Student: What are we starting from, and how does it sit?

The target, an archaeal GHMP kinase N-terminal domain-containing protein: MSFAPGHVSLTFAIHNHNDPIKMGSTGLGIVLPQGVYCSIVAENREKEKNIVIIENKIIEDPVVTRAIELLGYGDKGLTVYLRRDLPIGAGFGISGASALAACLELEKNLEKCTLAAHQAEIEYSSGLGDVVAISSALAKGDFPLIVERKVPGALGKTRTFNVDSKLVICVSGLGRNTSEIISSPEWSEIINAVSSSLQVIEYDIRSVLKIGRIFTEKAGLINESLVEMLDSIPIGAVSSIAHLGTSIIAVSDNVEELSESLEKYGKVIIY

The starting design, a 73-residue minibinder: MKLSLEELVEIGVEAAKEWARRKGWQNVTDEDMDRVAAEIAKELQKKYGVENVPLLKHNIHVDFHEAVKEERR

Structure prediction before any mutation:
Amino acid sequence: MSFAPGHVSLTFAIHNHNDPIKMGSTGLGIVLPQGVYCSIVAENREKEKNIVIIENKIIEDPVVTRAIELLGYGDKGLTVYLRRDLPIGAGFGISGASALAACLELEKNLEKCTLAAHQAEIEYSSGLGDVVAISSALAKGDFPLIVERKVPGALGKTRTFNVDSKLVICVSGLGRNTSEIISSPEWSEIINAVSSSLQVIEYDIRSVLKIGRIFTEKAGLINESLVEMLDSIPIGAVSSIAHLGTSIIAVSDNVEELSESLEKYGKVIIY
Amino acid sequence: MKLSLEELVEIGVEAAKEWARRKGWQNVTDEDMDRVAAEIAKELQKKYGVENVPLLKHNIHVDFHEAVKEERR
Repeated sequence: MSFAPGHVSLTFAIHNHNDPIKMGSTGLGIVLPQGVYCSIVAENREKEKNIVIIENKIIEDPVVTRAIELLGYGDKGLTVYLRRDLPIGAGFGISGASALAACLELEKNLEKCTLAAHQAEIEYSSGLGDVVAISSALAKGDFPLIVERKVPGALGKTRTFNVDSKLVICVSGLGRNTSEIISSPEWSEIINAVSSSLQVIEYDIRSVLKIGRIFTEKAGLINESLVEMLDSIPIGAVSSIAHLGTSIIAVSDNVEELSESLEKYGKVIIY
Repeated sequence: MKLSLEELVEIGVEAAKEWARRKGWQNVTDEDMDRVAAEIAKELQKKYGVENVPLLKHNIHVDFHEAVKEERR
């Protein structure tokens, strides 16, 4: 059984490239202590399609299937059992975490798993930097963790910083289609202009969340439902958005007050 | 007498926790958790009739792993 944590992207810049290994993003994110557990069973179905199962259902997960194929396990009749403790498509990097967890069931070399899972994410436009950030945190073995992606691509350099406060997350709705945003030249230009205008000086959790909030507002990645949730945050708390979703990540000296403020908008998780 | 997957996982996790209490939480290995989850899933199959034993084992294993992690905190 393997595990890959979820990832929240707070800021990012899009770096296009013809080579999927070199394509990616730079920016700031937080790797979470929850994510995806995976177990793989070889079923006596050699040369048949690999299948993915969640909660008694065969699901279509082309990113997981492709990542396994890139490791040389295509058409092996494998059954991939996933347990996702955070929702897919909501800004928690669960597509990338699922692919990486599945790869780790078949290959112990983290770099090989990162290459395969990242390439699968790029090929399906499911994400740009989630796998790299998650891999950096797995290599350190510490969660939650602030991860700065300094160089784009699967082998890009990262820096890591400790989180010294409890994280409060409100899981709320689905966000924008990641594929639509990262493939849009108009969005890429806006996002990269905003990202380049920001200077990150302090890497503590409150400073990182504050920069994330400024990025979200300036890039126009905020909507009416997000404004309402963000306006409900108590004075003294600091919050940001899990990109490209509508979920909130926040810290406060009064965790109970913050949690109560957010409960009406969705499921609240405290780390 | 048809139990849901969720109900069977709950029963299985409680059995795994009881095993861990007798073993001592600090003495539980990754190999123990895998083996115990597999054994419990097979026993539940015999008692209640389970269609997807590997899925049941997987969910028991995950919840057992989380319980061991919590007890060591």

Tutor: The binder lays its third helix across the target's strands. Binder His58 is central, touching target Met1, Tyr37, Cys38, Ser39 and Tyr81. On one side, binder Asn52, Pro54 and Leu55 gather around target Tyr81. On the other, binder Val62 and Glu66 meet target Tyr37, and binder Asp63 forms a salt bridge with target Arg83. All the structures and outcomes here are computed, and none has been measured in a laboratory.

Student: What does the swap Glu66→Lys do to the binder?

Tutor: Computed binding goes up, and this mutant becomes the running best. In helix 3, the glutamate hydrogen-bonded to target Tyr37. Lysine gives up that bond but still rests against the ring, and it forms a salt bridge with target Asp85. That pairing seems to outweigh having the positive target Arg83 nearby.

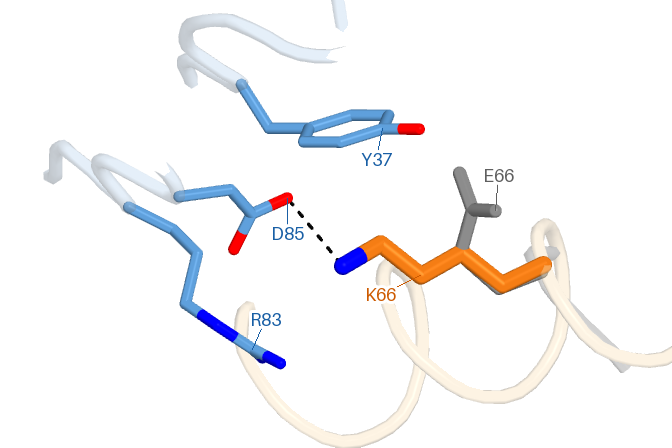
Glu66→Lys beside target Tyr37, Arg83 and Asp85, with the old side chain gray, the new one orange and target residues blue. These views use one predicted model apiece and draw its polar contacts as dashes; the text follows the consensus of the predictions, so the two can differ.

Student: With Lys66 in place, what about His61→Ile?

Tutor: It lowers computed binding. Both side chains touch target Met1, but a hydrogen bond that binder Asn59 makes to target Arg83 in the running best disappears. The cost may therefore be indirect, and His61 stays.

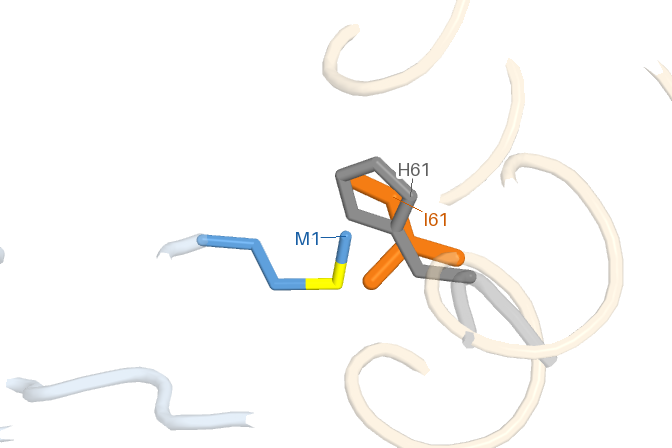
His61→Ile next to target Met1.

Student: And Lys66→Arg?

Tutor: Computed binding goes down. Arginine keeps the bridge to target Asp85 and is still close to target Arg83, but it no longer lies against target Tyr37. Lysine's contact with that ring probably matters alongside its charge, so it is kept.

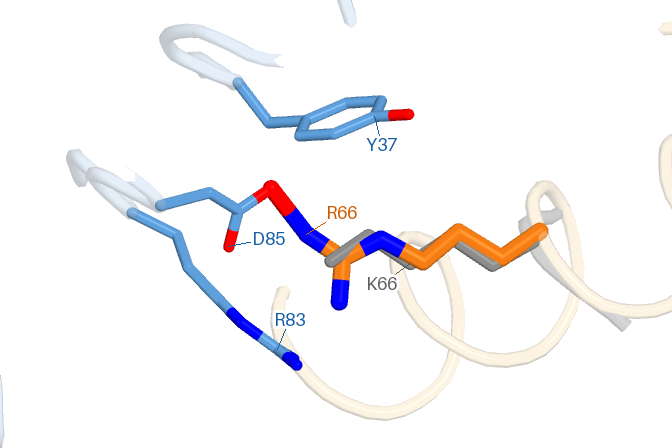
Lys66→Arg with target Tyr37, Arg83 and Asp85.

Student: What happens with Leu5→Phe?

Tutor: Computed binding stays about level. This position is in helix 1, where neither side chain keeps a lasting hold on the target. The running best is unchanged.

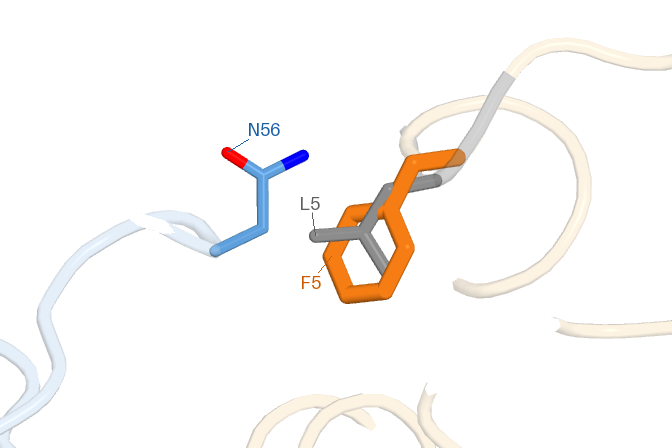
Leu5→Phe with target Asn56.

Student: How does Leu55→Asn fare?

Tutor: Down goes computed binding, so the leucine remains. It sits early in helix 3, against target Asn56 and Tyr81. Asparagine touches target Ile54 and Asn56 but leaves Tyr81, and binder Asn52 loses its hydrogen bond to that tyrosine too. Binder His58 picks up contacts, though apparently too little to offset the looser hold on Tyr81.

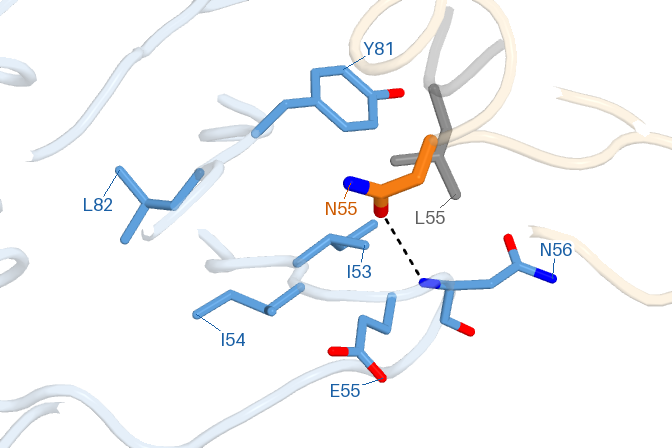
Leu55→Asn among target Ile54, Asn56 and Tyr81.

Student: What about Val62→Tyr?

Tutor: Computed binding falls sharply, and the swap is dropped. Valine fits among target Met1, Tyr37 and Arg83. Tyrosine loses Met1 while gaining a hydrogen bond to target Asp85. Around it, binder His58 and Lys66 both come off target Tyr37, and the bridge from binder Asp63 to target Arg83 breaks. New contacts appear elsewhere, suggesting that the bulky ring shifts the whole binder.

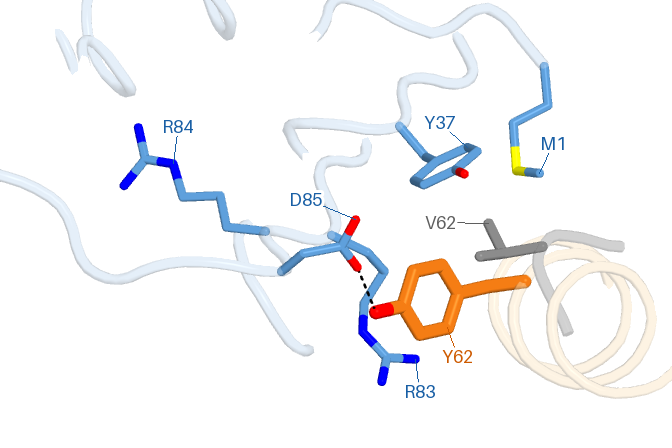
Val62→Tyr with target Met1, Tyr37, Arg83 and Asp85.

Student: Suppose we take Leu55→Glu?

Tutor: There is little change in computed binding, and Leu55 stays. Glutamate still reaches target Tyr81, and it hydrogen-bonds to the backbone of target Glu55 and Asn56. So this position can take a polar residue. Leucine and glutamate both touch Tyr81 and asparagine does not, which may be what separates them.

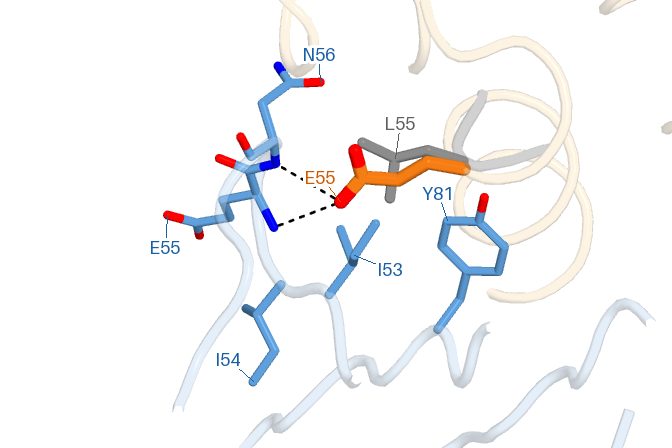
Leu55→Glu near target Glu55, Asn56 and Tyr81.

Student: What does His58→Tyr give?

Tutor: A large drop in computed binding, so the running best stands. Histidine hydrogen-bonded to target Ser39 and nestled against Tyr37 and Cys38. Tyrosine loses those interactions, instead bonding to the backbone of target Tyr37 and Arg83 and touching Ser39, Tyr81, Leu82 and Arg83. Binder Asn52 also loses its bond to target Tyr81. Accommodating the hydroxyl may pull the ring out of position.

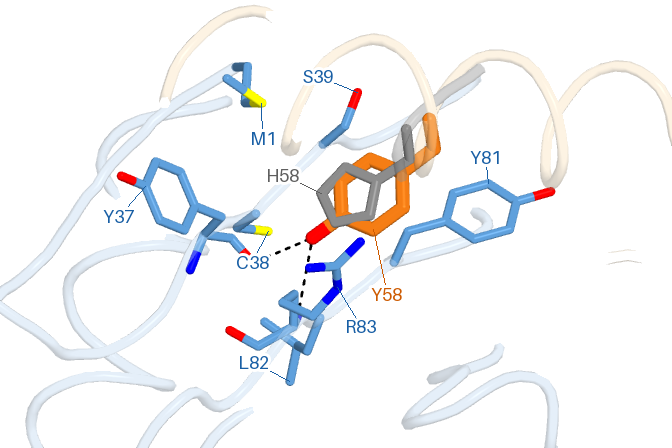
His58→Tyr over target Tyr37, Cys38, Ser39, Tyr81, Leu82 and Arg83.

Student: And Asn59→Tyr?

Tutor: Computed binding holds roughly steady. In helix 3, asparagine hydrogen-bonded to target Arg83. Tyrosine leans on that arginine and on target Glu55, bonding to the backbone of target Glu55 and Leu82, while binder His58 gains backbone bonds of its own. It looks like an even trade, and Asn59 is retained.

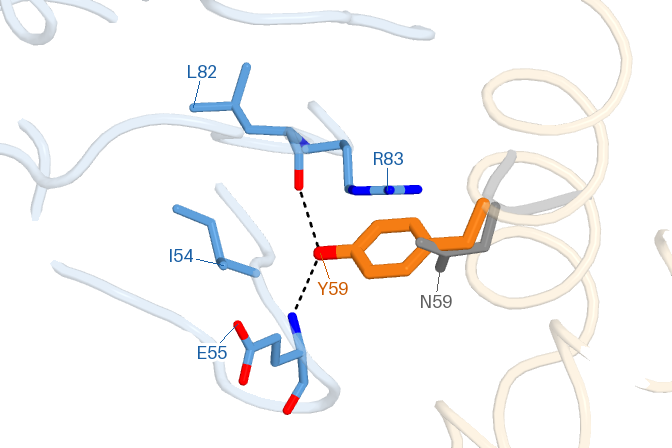
Asn59→Tyr with target Glu55, Leu82 and Arg83.

Student: What about Asn59→Lys?

Tutor: Computed binding goes down steeply, and the mutant is set aside. It has no reliable predicted placement on the target, so its contacts can't be read. A plausible cause is that a positive charge replaces a hydrogen-bond partner of target Arg83, itself positive.

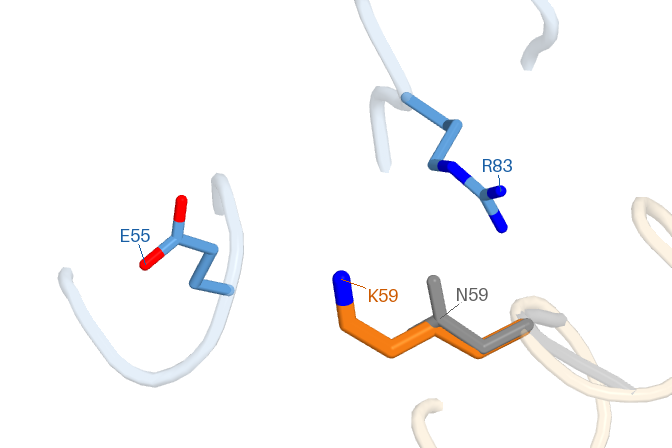
Asn59→Lys, laid onto the earlier design's pose, with target Glu55 and Arg83.

Student: How does Ala38→Ser turn out in the binder?

Tutor: It leaves computed binding much where it was. The position is in helix 2, and neither alanine nor serine consistently meets the target. The swap is not carried forward.

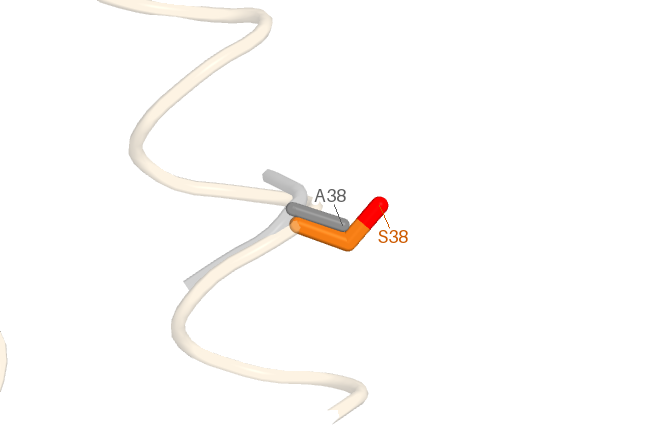
Ala38→Ser, with no target residue close enough to draw.

Student: What follows from Asp63→Gln?

Tutor: Computed binding drops a long way, so Asp63 stays. The aspartate, in helix 3, paired with target Arg83. Glutamine is longer and uncharged, and the prediction no longer settles on a trustworthy arrangement. Losing the salt bridge is a likely reason, although this swap alone can't separate charge from length.

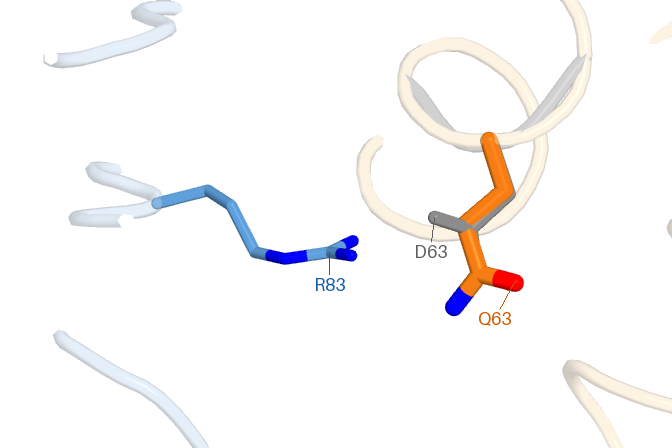
Asp63→Gln, laid onto the earlier design's pose, beside target Arg83.

Student: And Asn59→Leu?

Tutor: That sends computed binding far down, and it is discarded. Leucine touches target Arg83 but cannot hydrogen-bond through its side chain. Taken with the tyrosine and lysine mutants, this suggests the position suits an uncharged residue that can make hydrogen bonds.

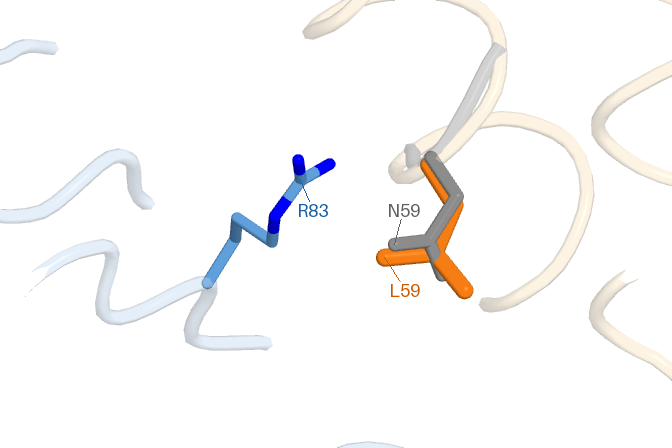
Asn59→Leu against target Arg83.

Student: What does Asp63→Asn do?

Tutor: The fall in computed binding is large, and the running best keeps its aspartate. Again the binder has no dependable placement. Asparagine is nearly the same size and shape as aspartate, so the two mutants together point to the negative charge facing target Arg83 as the important feature.

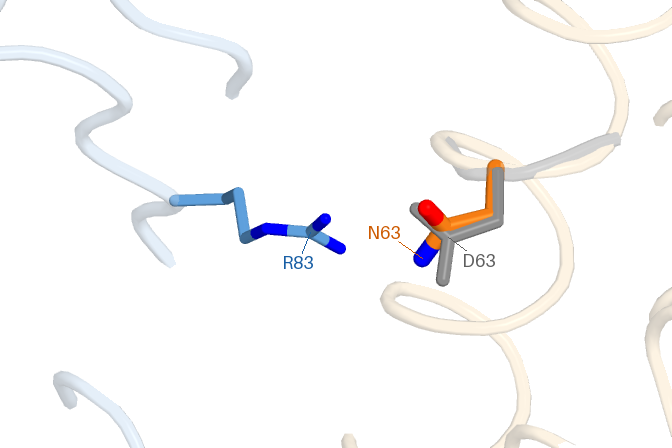
Asp63→Asn, laid onto the earlier design's pose, beside target Arg83.

Student: What about His58→Phe?

Tutor: Computed binding rises, making this the new running best. Phenylalanine gives up the hydrogen bond to target Ser39 but keeps histidine's packing against Tyr37, Cys38, Ser39 and Tyr81, and it extends to target Met1, Leu82 and Arg83. Broad nonpolar contact appears to be worth more here than that bond. Tyrosine differs only by its hydroxyl, which suggests that group was its problem.

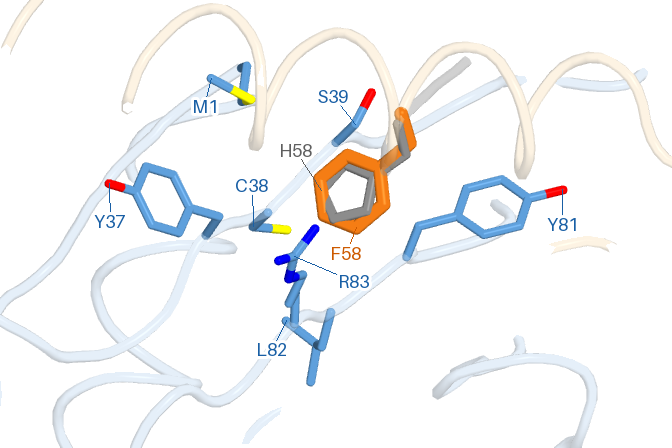
His58→Phe amid target Met1, Tyr37, Cys38, Ser39, Tyr81, Leu82 and Arg83.

Student: With Phe58 in place, what does Val53→Pro do?

Tutor: Computed binding is essentially unmoved, and the valine stays. The position lies at the start of helix 3, where proline is often tolerated, and neither residue makes a persistent contact with the target.

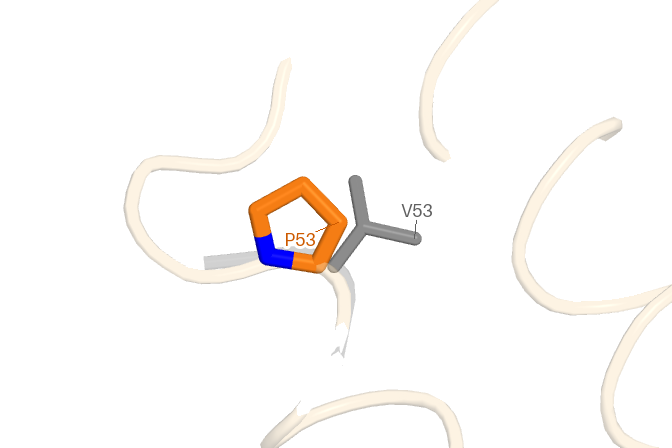
Val53→Pro, with no target residue near enough to draw.

Student: Which design comes out best overall?

Tutor: The one carrying Glu66→Lys/His58→Phe. Its computed binding is far above that of the start, and its interface is predicted with confidence.

Its sequence is: MKLSLEELVEIGVEAAKEWARRKGWQNVTDEDMDRVAAEIAKELQKKYGVENVPLLKFNIHVDFHKAVKEERR

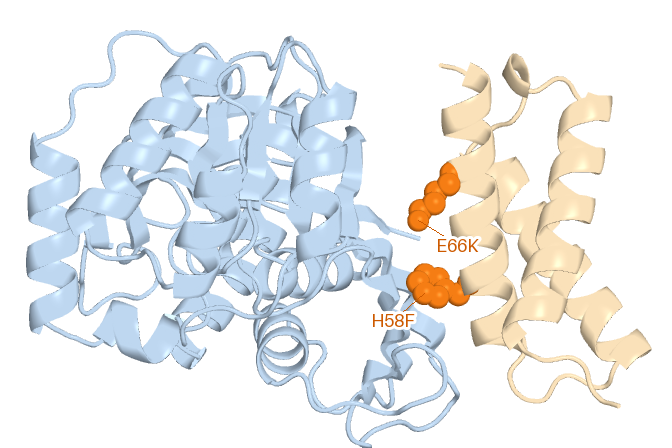
The whole final complex, with the target pale blue, the binder pale orange and the side chains changed by Glu66→Lys/His58→Phe as orange spheres.

Student: So what does this target want from a binder?

Tutor: The predictions favor a helix lying across the strands that carry target Tyr37, Tyr81 and Arg83. At its center they favor a nonpolar aromatic ring at binder position 58 and a compact residue such as valine at 62. Target Arg83 is best met by a negative charge at binder 63 and an uncharged hydrogen-bonding side chain at 59. Lysine suits binder 66, where it reaches both target Asp85 and Tyr37. Binder 55 should keep touching target Tyr81, alongside binder Asn52 and Pro54, while binder His61 and His65 cover target Met1.

The predictions argue most strongly against tyrosine at binder 58 or 62, lysine or leucine at 59, and a neutral amide at 63. Asparagine at 55, isoleucine at 61 and arginine at 66 carry smaller costs, and the swaps at 5, 38 and 53, which lack steady target contact, offer no computed gain.